The target is 2-oxo-4-hydroxy-4-carboxy-5-ureidoimidazoline decarboxylase from Gammaproteobacteria, an enzyme of uric acid breakdown. Its site spans several helices and neighbouring loops, mixing hydrophobic side chains with polar and charged ones.

Target sequence: MGSETKTIHLTQTQLAQICTSTLWQQLMLTRMPCTDYSHFCQTADEVFAQLSETDWLEAFAGHPMIGDLATLQKKYSQGKHLSEQEQGQVTQASEGVLKDLLYYNQAYLEKFGFIFIICASKQSAEQILHQLQVRIRNNRNQELLNAATEQQKISHLRMEYYQ

Starting design, a 90-residue minibinder: SKEKEEYLEEFFKLAEKMENAKKYSEKEQEKIVDDFVELHKKLGAFPGMVKEFALEFLEENKSGKKKYSAALFFVLFIMKFGSQYPFFRR

Co-folded model of the target and the binder:
């Protein structure tokens, strides 16, 4: 008769898909296997609490550079031609949000030295932009804490795959 | 790299189909989303989360409530999932 709960034993490759901090991955490996999902989540938070600024910056650097995204979207979306009317309706609403997201993401990176991290679950593009416009006004130490909190939320969503 | 270019070309091909979801039957819409999920399985994505994100984009453009471009979808997708793909890590 099997247990109602299952132990969780992830490889470093699987852990890297949750969080790109090498120290986090290595410390999690020393804690494997976890007895159940609750233990996995608690262990992850205990290990997150051991990370230094350098380790958090490594976690944030796992996310792509926003300037690269601006260049790529221009390159690969340029081949599409819409009627002038269709382009006007869709482009006006969407282009405004897109332009502001790219602008403020780049400005955030320039101000803080790391990219804007947000757990975007159940948030609209406009809500994400609003958060970015609010958070860019914070000092760097506050944003390091905010980014780490968001990275932990992102990691927990990814961990749910193993529930 | 050549693999990255092929990925981006396919990404935008599928994203533009989802942007124009009303042009496709319901069965064709399902295939477009399935192809989008399949594109990302090879890269180690969590397929359920990828599917949910793609369906949300498709349904918003089909309903007409919010019209997101393929370019905006790309930026949002990579902000959410990009750290899982070697092409986009620093």
């Amino acid at each position: 008769m099997g247990s109602e709960t299952k132990t969780i034993h992830l490889t470093q490759t699987q852990l890297a898909q949750i969080c790109t901090s090498t120290l986090w991955q290595q410390l999690m490996l020393t804690r494997m296997p976890c007895t159940d999902y609750s233990h996995f989540c608690q262990t992850a938070d205990e290990v997150f609490a051991q990370l230094s600024e350098t380790d958090w910056l490594e976690a944030f650097a796992g996310h792509p550079m926003i300037g690269d995204l601006a260049t790529l979207q221009k390159k690969y979306s340029q081949g599409k031609h819409l009627s002038e009317q269709e382009q006007g309706q869709v482009t006006q609403a969407s282009e405004g949000v897109l332009k502001d997201l790219l602008y403020y993401n780049q400005a955030y990176l320039e101000k803080f030295g790391f990219i804007f991290i947000i757990c975007a679950s159940k948030q609209s593009a406009e809500q994400i932009l609003h958060q970015l416009q609010v958070r860019i006004r914070n000092n760097r130490n506050q944003e390091l804490l905010n980014a780490a909190t968001e990275q932990q939320k992102i990691s927990h969503l990814r961990m749910e795959y193993y529930q | 790299s050549k693999e990255k270019e092929e990925y981006l070309e396919e990404f935008f091909k599928l994203a533009e189909k989802m942007e124009n979801a009303k042009k496709y039957s319901e069965k064709e819409q399902e295939k477009i989303v399935d192809d989008f999920v399949e594109l990302h399985k090879k890269l180690g994505a969590f397929p359920g989360m990828v599917k949910e994100f793609a369906l949300e984009f498709l349904e918003e453009n089909k309903s007409g409530k919010k019209k997101y471009s393929a370019a905006l979808f790309f930026v949002l997708f990579i902000m959410k999932f990009g750290s899982q793909y070697p092409f986009f890590r620093r």

Every structure and binding outcome here is computed, and none is measured. Each step mutates the incumbent, the best design so far.

## Step 1: Q84N

When Q84N is applied, predicted binding strengthens. In a binder loop, Gln84 rests against target Arg158, whereas the shorter Asn84 hydrogen-bonds to target Thr20. Binder Lys4, Leu8 and Ile78 also gain contact with target Met65. A better-placed amide, the added packing or both may explain the gain. Q84N is kept.

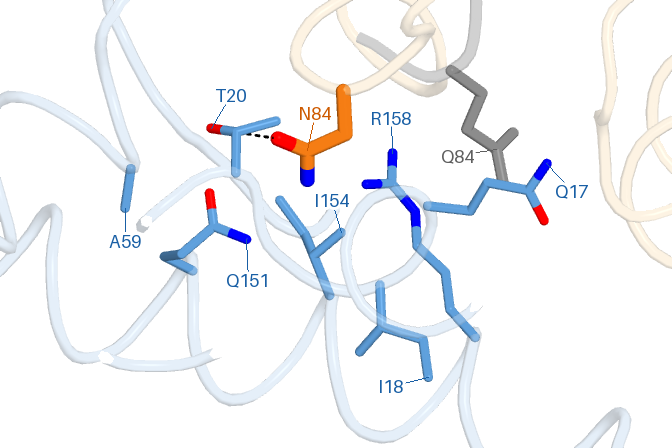
Q84N near target Thr20 and Arg158, with the old side chain gray, the new one orange and target residues blue. Here and below, any dashes link polar atoms that lie close in one sampled model; the discussion ignores those that don't recur across predictions.

## Step 2: I78L

For I78L, predicted binding is lower. Ile78, on binder helix 4, touches target Met65, Ile66 and Leu69, but leucine keeps only Leu69. Binder Lys4 and Leu8 lose target Met65 too. In this pose, moving the side chain's branch seems to loosen the patch. Ile78 stays.

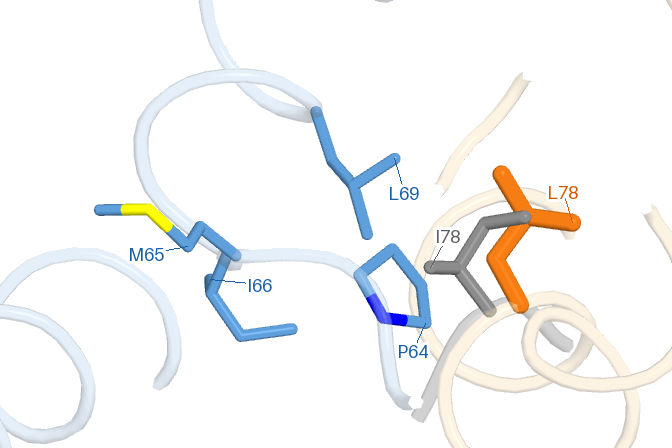
I78L beside target Pro64, Met65, Ile66 and Leu69.

## Step 3: K66R

If K66R goes ahead, the incumbent is expected to be roughly matched. Either residue in this binder loop forms a salt bridge with target Glu126. The pose shifts, trading contacts at target Met65 for others at Ala125 and Gln73, apparently evenly. Lys66 stays.

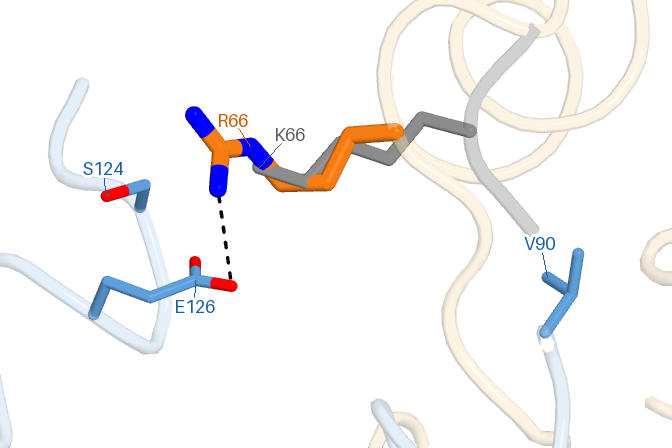
K66R near target Val90, Ser124 and Glu126.

## Step 4: F12I

The F12I variant is predicted to be a far worse binder than the incumbent. Phe12, on binder helix 1, spans target Gln73, Tyr76 and Ser77. Isoleucine reaches only Tyr76, the pose shifts, and binder Leu8 loses target Met65 and Tyr76. The broad ring probably helps seat this helix, and it stays.

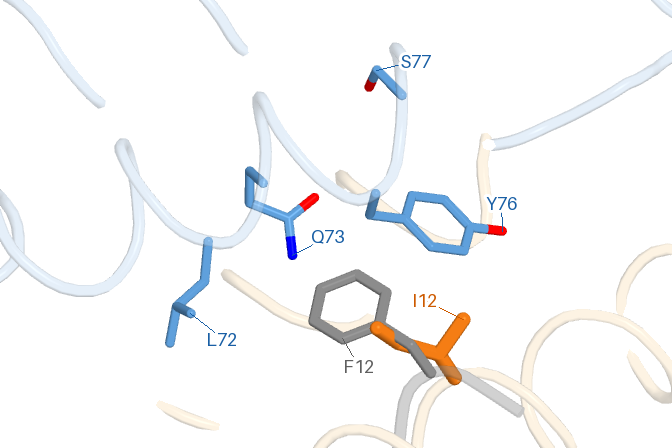
F12I beside target Gln73, Tyr76 and Ser77.

## Step 5: L8I, A15L and A71R

Predicted affinity after L8I, A15L and A71R stands above the incumbent's. On binder helix 4, Arg71 keeps alanine's contact with target Gln73, reaches Leu98 and forms a salt bridge with Glu95. On helix 1, Ile8 retains target Leu72 and Tyr76 but loses Met65, while position 15 has no consistent contact either way.

The pose shifts, pairing binder Glu5 with target Lys75 and separating binder Lys66 from target Glu126. Arginine's reach and charge plausibly help, but no mutation is isolated. All three are kept.

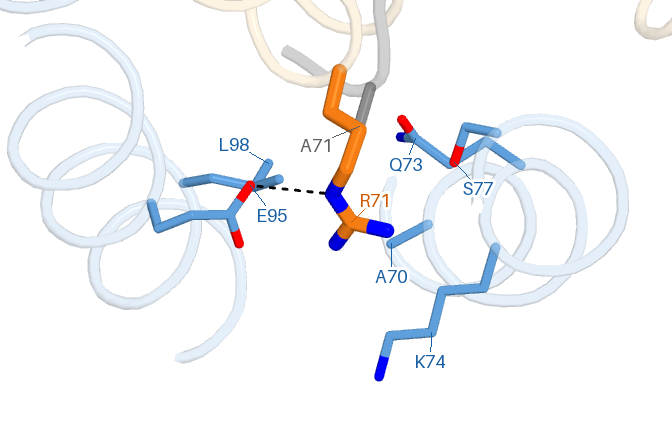
A71R near target Gln73, Glu95 and Leu98.

## Step 6: I78L

When I78L is applied to this incumbent, predicted binding is about unchanged. Leucine keeps target Leu69 and loses Pro64. Binder Asn84 gains target Gln17, while binder Lys80 loses its bond to target Ser121. Ile78 now has no packing against target Met65 or Ile66 to lose, which may explain the difference from step 2. The mutation is not adopted.

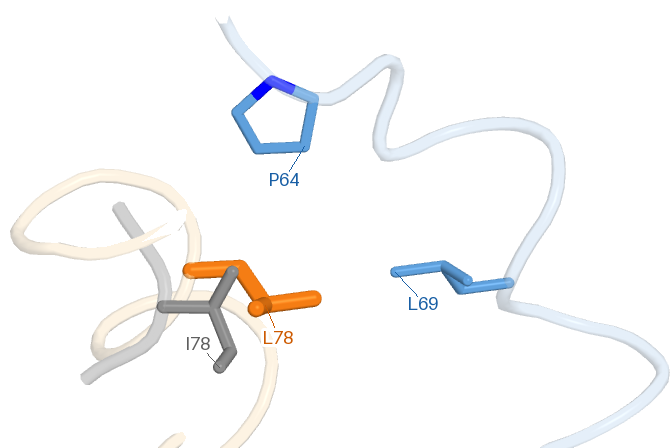
I78L beside target Pro64 and Leu69.

## Step 7: S83I

For S83I, modelled binding is roughly steady. Ser83, in a binder loop, touches target His63 and hydrogen-bonds to Arg158. Isoleucine lies against both, so added packing may offset the missing hydroxyl. Ser83 stays.

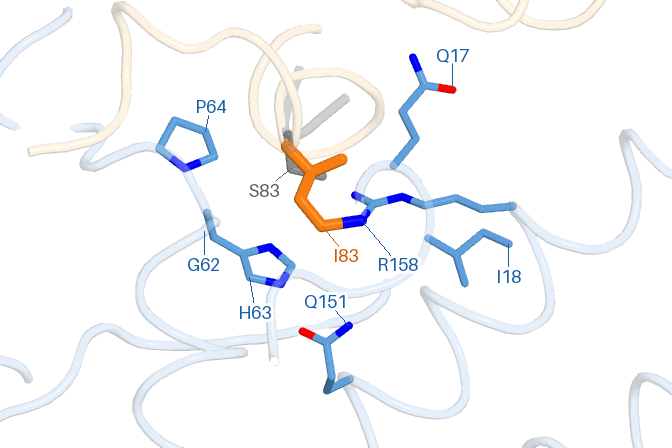
S83I near target His63 and Arg158.

## Step 8: K80D

If K80D goes ahead, the incumbent is expected to remain the better binder. Lys80, on binder helix 4, hydrogen-bonds to the backbone of target Ala120, Ser121 and Gln123. Aspartate only rests against Ala120. It is shorter and cannot donate to backbone carbonyls, which likely outweighs new contacts at target Gln17 and Tyr162. Lys80 stays.

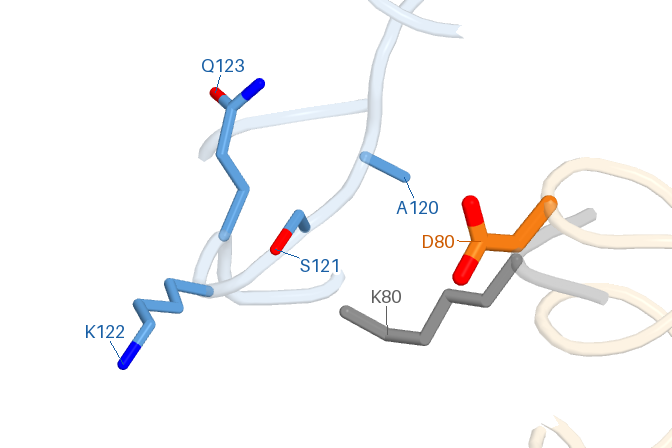
K80D beside the target loop from Ala120 to Gln123.

## Step 9: F46N

The F46N variant is predicted to bind better than the incumbent. Phe46, in a binder loop, lies against target Arg158 and Tyr161, while Asn46 has no lasting contact, so local contacts do not explain the gain. The benefit may be indirect: the backbones of binder Arg71 and Phe81 gain hydrogen bonds to target Gln73 and Arg158 respectively, and binder Val75 meets target Leu69. F46N is kept.

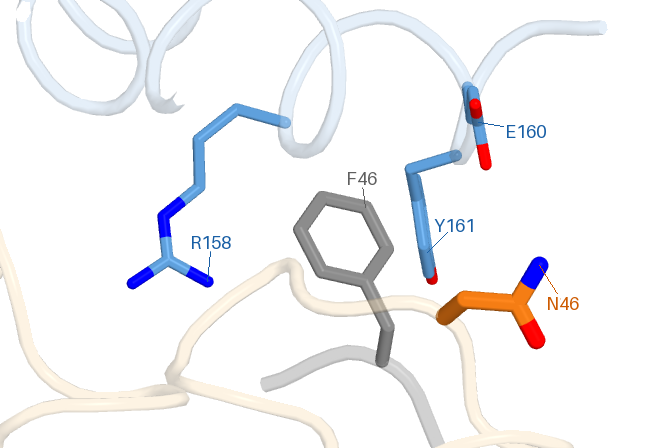
F46N near target Arg158, Glu160 and Tyr161.

## Step 10: E9I, E19H and F88Y

Computed affinity after E9I, E19H and F88Y stands far below the incumbent's. On binder helix 1, Ile9 still touches target Tyr76, and His19 adds a hydrogen bond to target Gln87. In a binder loop, Tyr88 keeps target Pro64 and Leu69. These contacts do not explain the drop. Losses elsewhere, including binder Ile8 against target Tyr76 and binder Val75 against target Leu69, may contribute. None is kept.

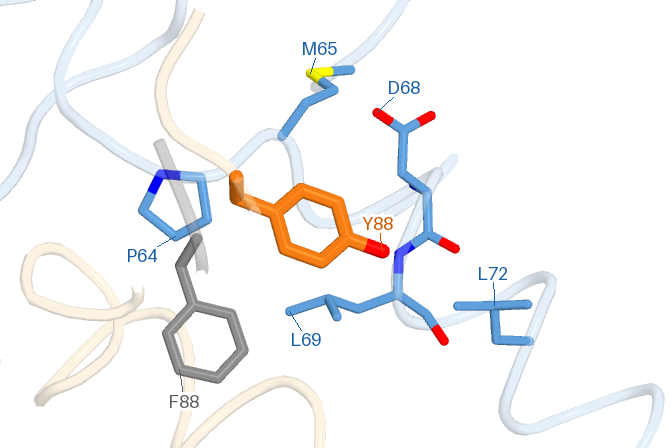
F88Y near target Pro64, Asp68 and Leu69.

## Step 11: F12E, R71I and R89Q

When F12E, R71I and R89Q are applied, predicted binding weakens greatly. Binder Glu12 only grazes the helix that phenylalanine covers. Binder Ile71 still packs, but lacks arginine's hydrogen bonds to target Gln73 and salt bridge with Glu95. In a binder loop, Gln89 trades contact with target Gly62 for a bond to the backbone of Thr20. Losing the ring fits step 4, though the effects cannot be separated. The incumbent stays.

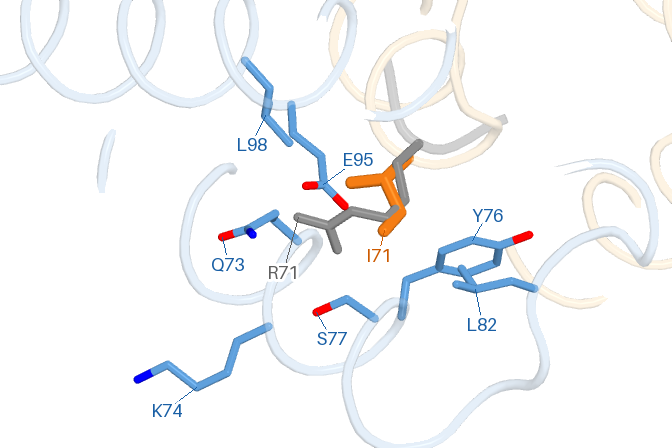
R71I near target Gln73, Ser77, Glu95 and Leu98.

## Step 12: G44V

For G44V, predicted binding is far lower. Gly44, in a binder loop, only brushes target Gln17, Arg158 and Tyr161. The variant cannot be placed reliably on the target, so its contacts are unknown. Valine may crowd the site or resist a backbone turn that glycine allows. Gly44 stays.

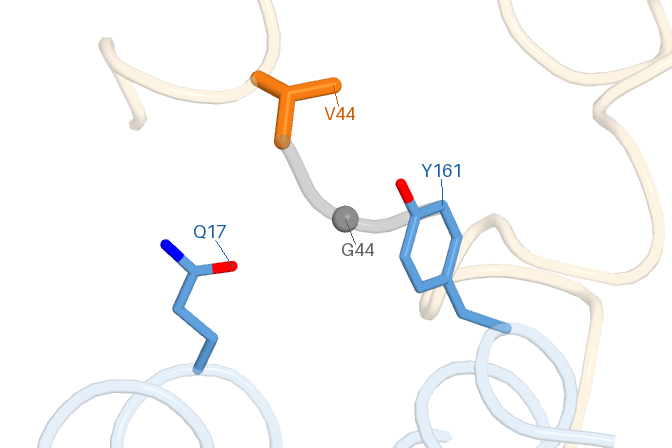
G44V laid onto the earlier design's pose, near target Gln17 and Tyr161.

## Step 13: K4N, K67A and L76F

If K4N, K67A and L76F go ahead, the incumbent is expected to be by far the better binder. On binder helix 1, Asn4 loses target Leu72. Binder Ala67 replaces faint loop contacts with a backbone hydrogen bond to target Ser94. On helix 4, Leu76 touches target Ala125, while Phe76 also meets target Ala120, Gln123, Ser124 and Ile128.

The bulkier ring may disturb the fit, since binder Tyr68 loses its bond to target Glu126, but any of the three could be responsible. None is kept.

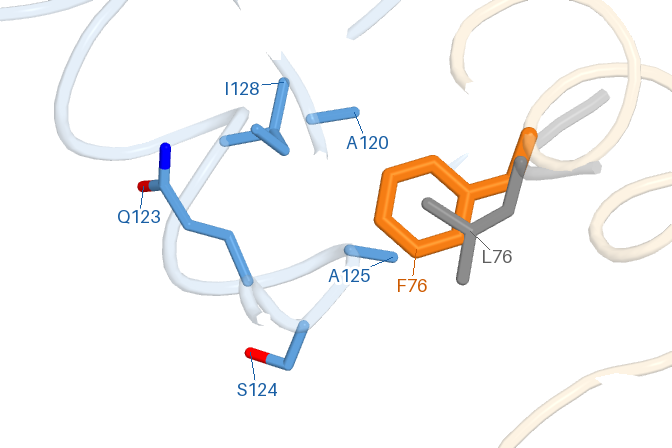
L76F among target Ala120, Gln123, Ala125 and Ile128.

## Step 14: R71L, S83G and R89H

The variant with R71L, S83G and R89H is predicted to bind far worse than the incumbent. Binder Leu71 still packs but loses the polar bonds to target Gln73 and Glu95. Binder Gly83 gives up hydrogen bonds to target His63 and Arg158, and binder His89 keeps target Gly62 but loses Thr20. As in step 11, both arginines go together, so neither can be blamed alone. The incumbent stays.

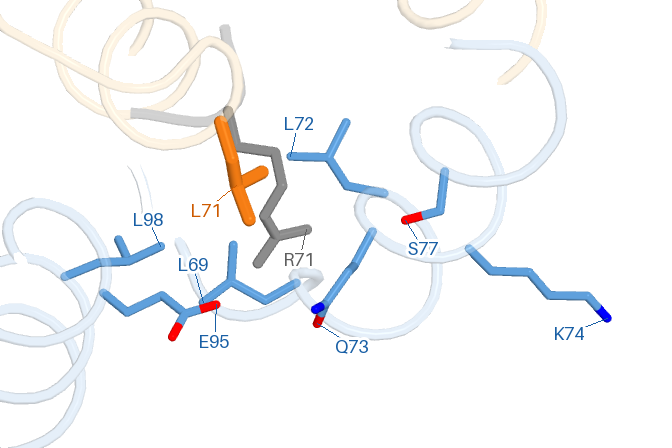
R71L near target Leu72, Gln73, Glu95 and Leu98.

## Step 15: K80R

Predicted affinity after K80R stands below the incumbent's. Arginine lies against target Ala120 and Ser121 without lysine's hydrogen bonds to that loop, and binder Val75, Leu76 and Arg89 lose packing. With K80D, this suggests that positive charge is not enough and that lysine's compact ammonium group suits these carbonyls. Lys80 stays.

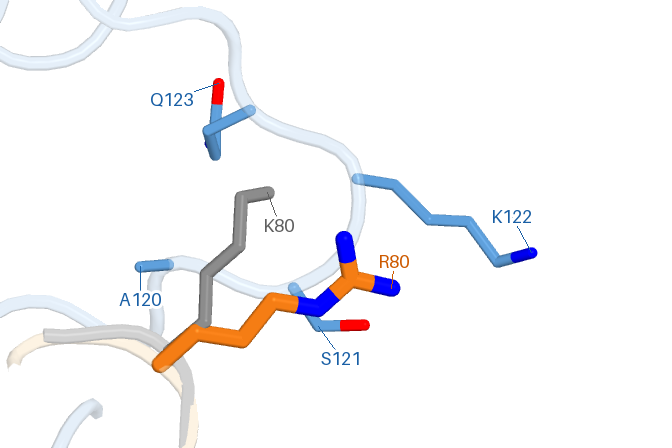
K80R beside target Ala120, Ser121, Lys122 and Gln123.

## The resulting design

The best design carries L8I, A15L, F46N, A71R and Q84N. It is predicted to bind far better than the start, with a confidently modelled interface.

Final sequence: SKEKEEYIEEFFKLLEKMENAKKYSEKEQEKIVDDFVELHKKLGANPGMVKEFALEFLEENKSGKKKYSARLFFVLFIMKFGSNYPFFRR

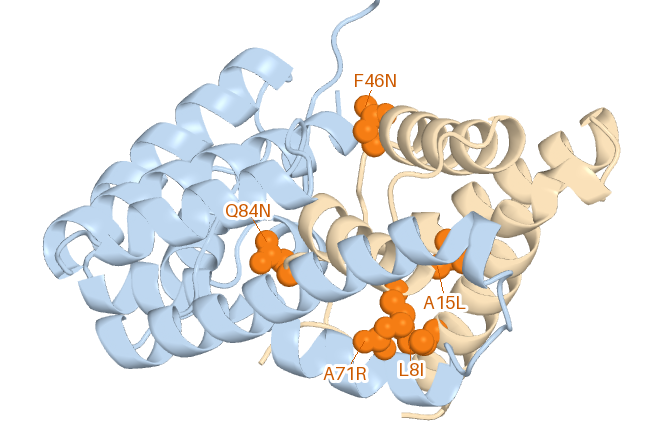
The final complex, with the target pale blue, the binder pale orange and side chains that differ from the start as orange spheres.

The predictions favor a hydrophobic face on binder helix 4, where Leu72, Phe74, Val75, Leu76, Ile78 and Met79 cover the target around its Ile66, Leu69, Leu98 and Ala125. Beside that face, they favor aromatic Phe12 against target Tyr76, Lys80 donating to the target's Ala120 loop, and the short amide of Asn84 near target Thr20. Binder Arg71 paired with target Glu95 also appears valuable, though the evidence comes only from combined mutations.

Binder position 46 does better with asparagine than phenylalanine, while position 66 tolerates arginine and 83 isoleucine. Leucine at 78 is neutral at best. The predictions disfavor valine at 44, isoleucine at 12, and aspartate or arginine at 80, and more tentatively, aliphatic residues at 71 and a ring at 76.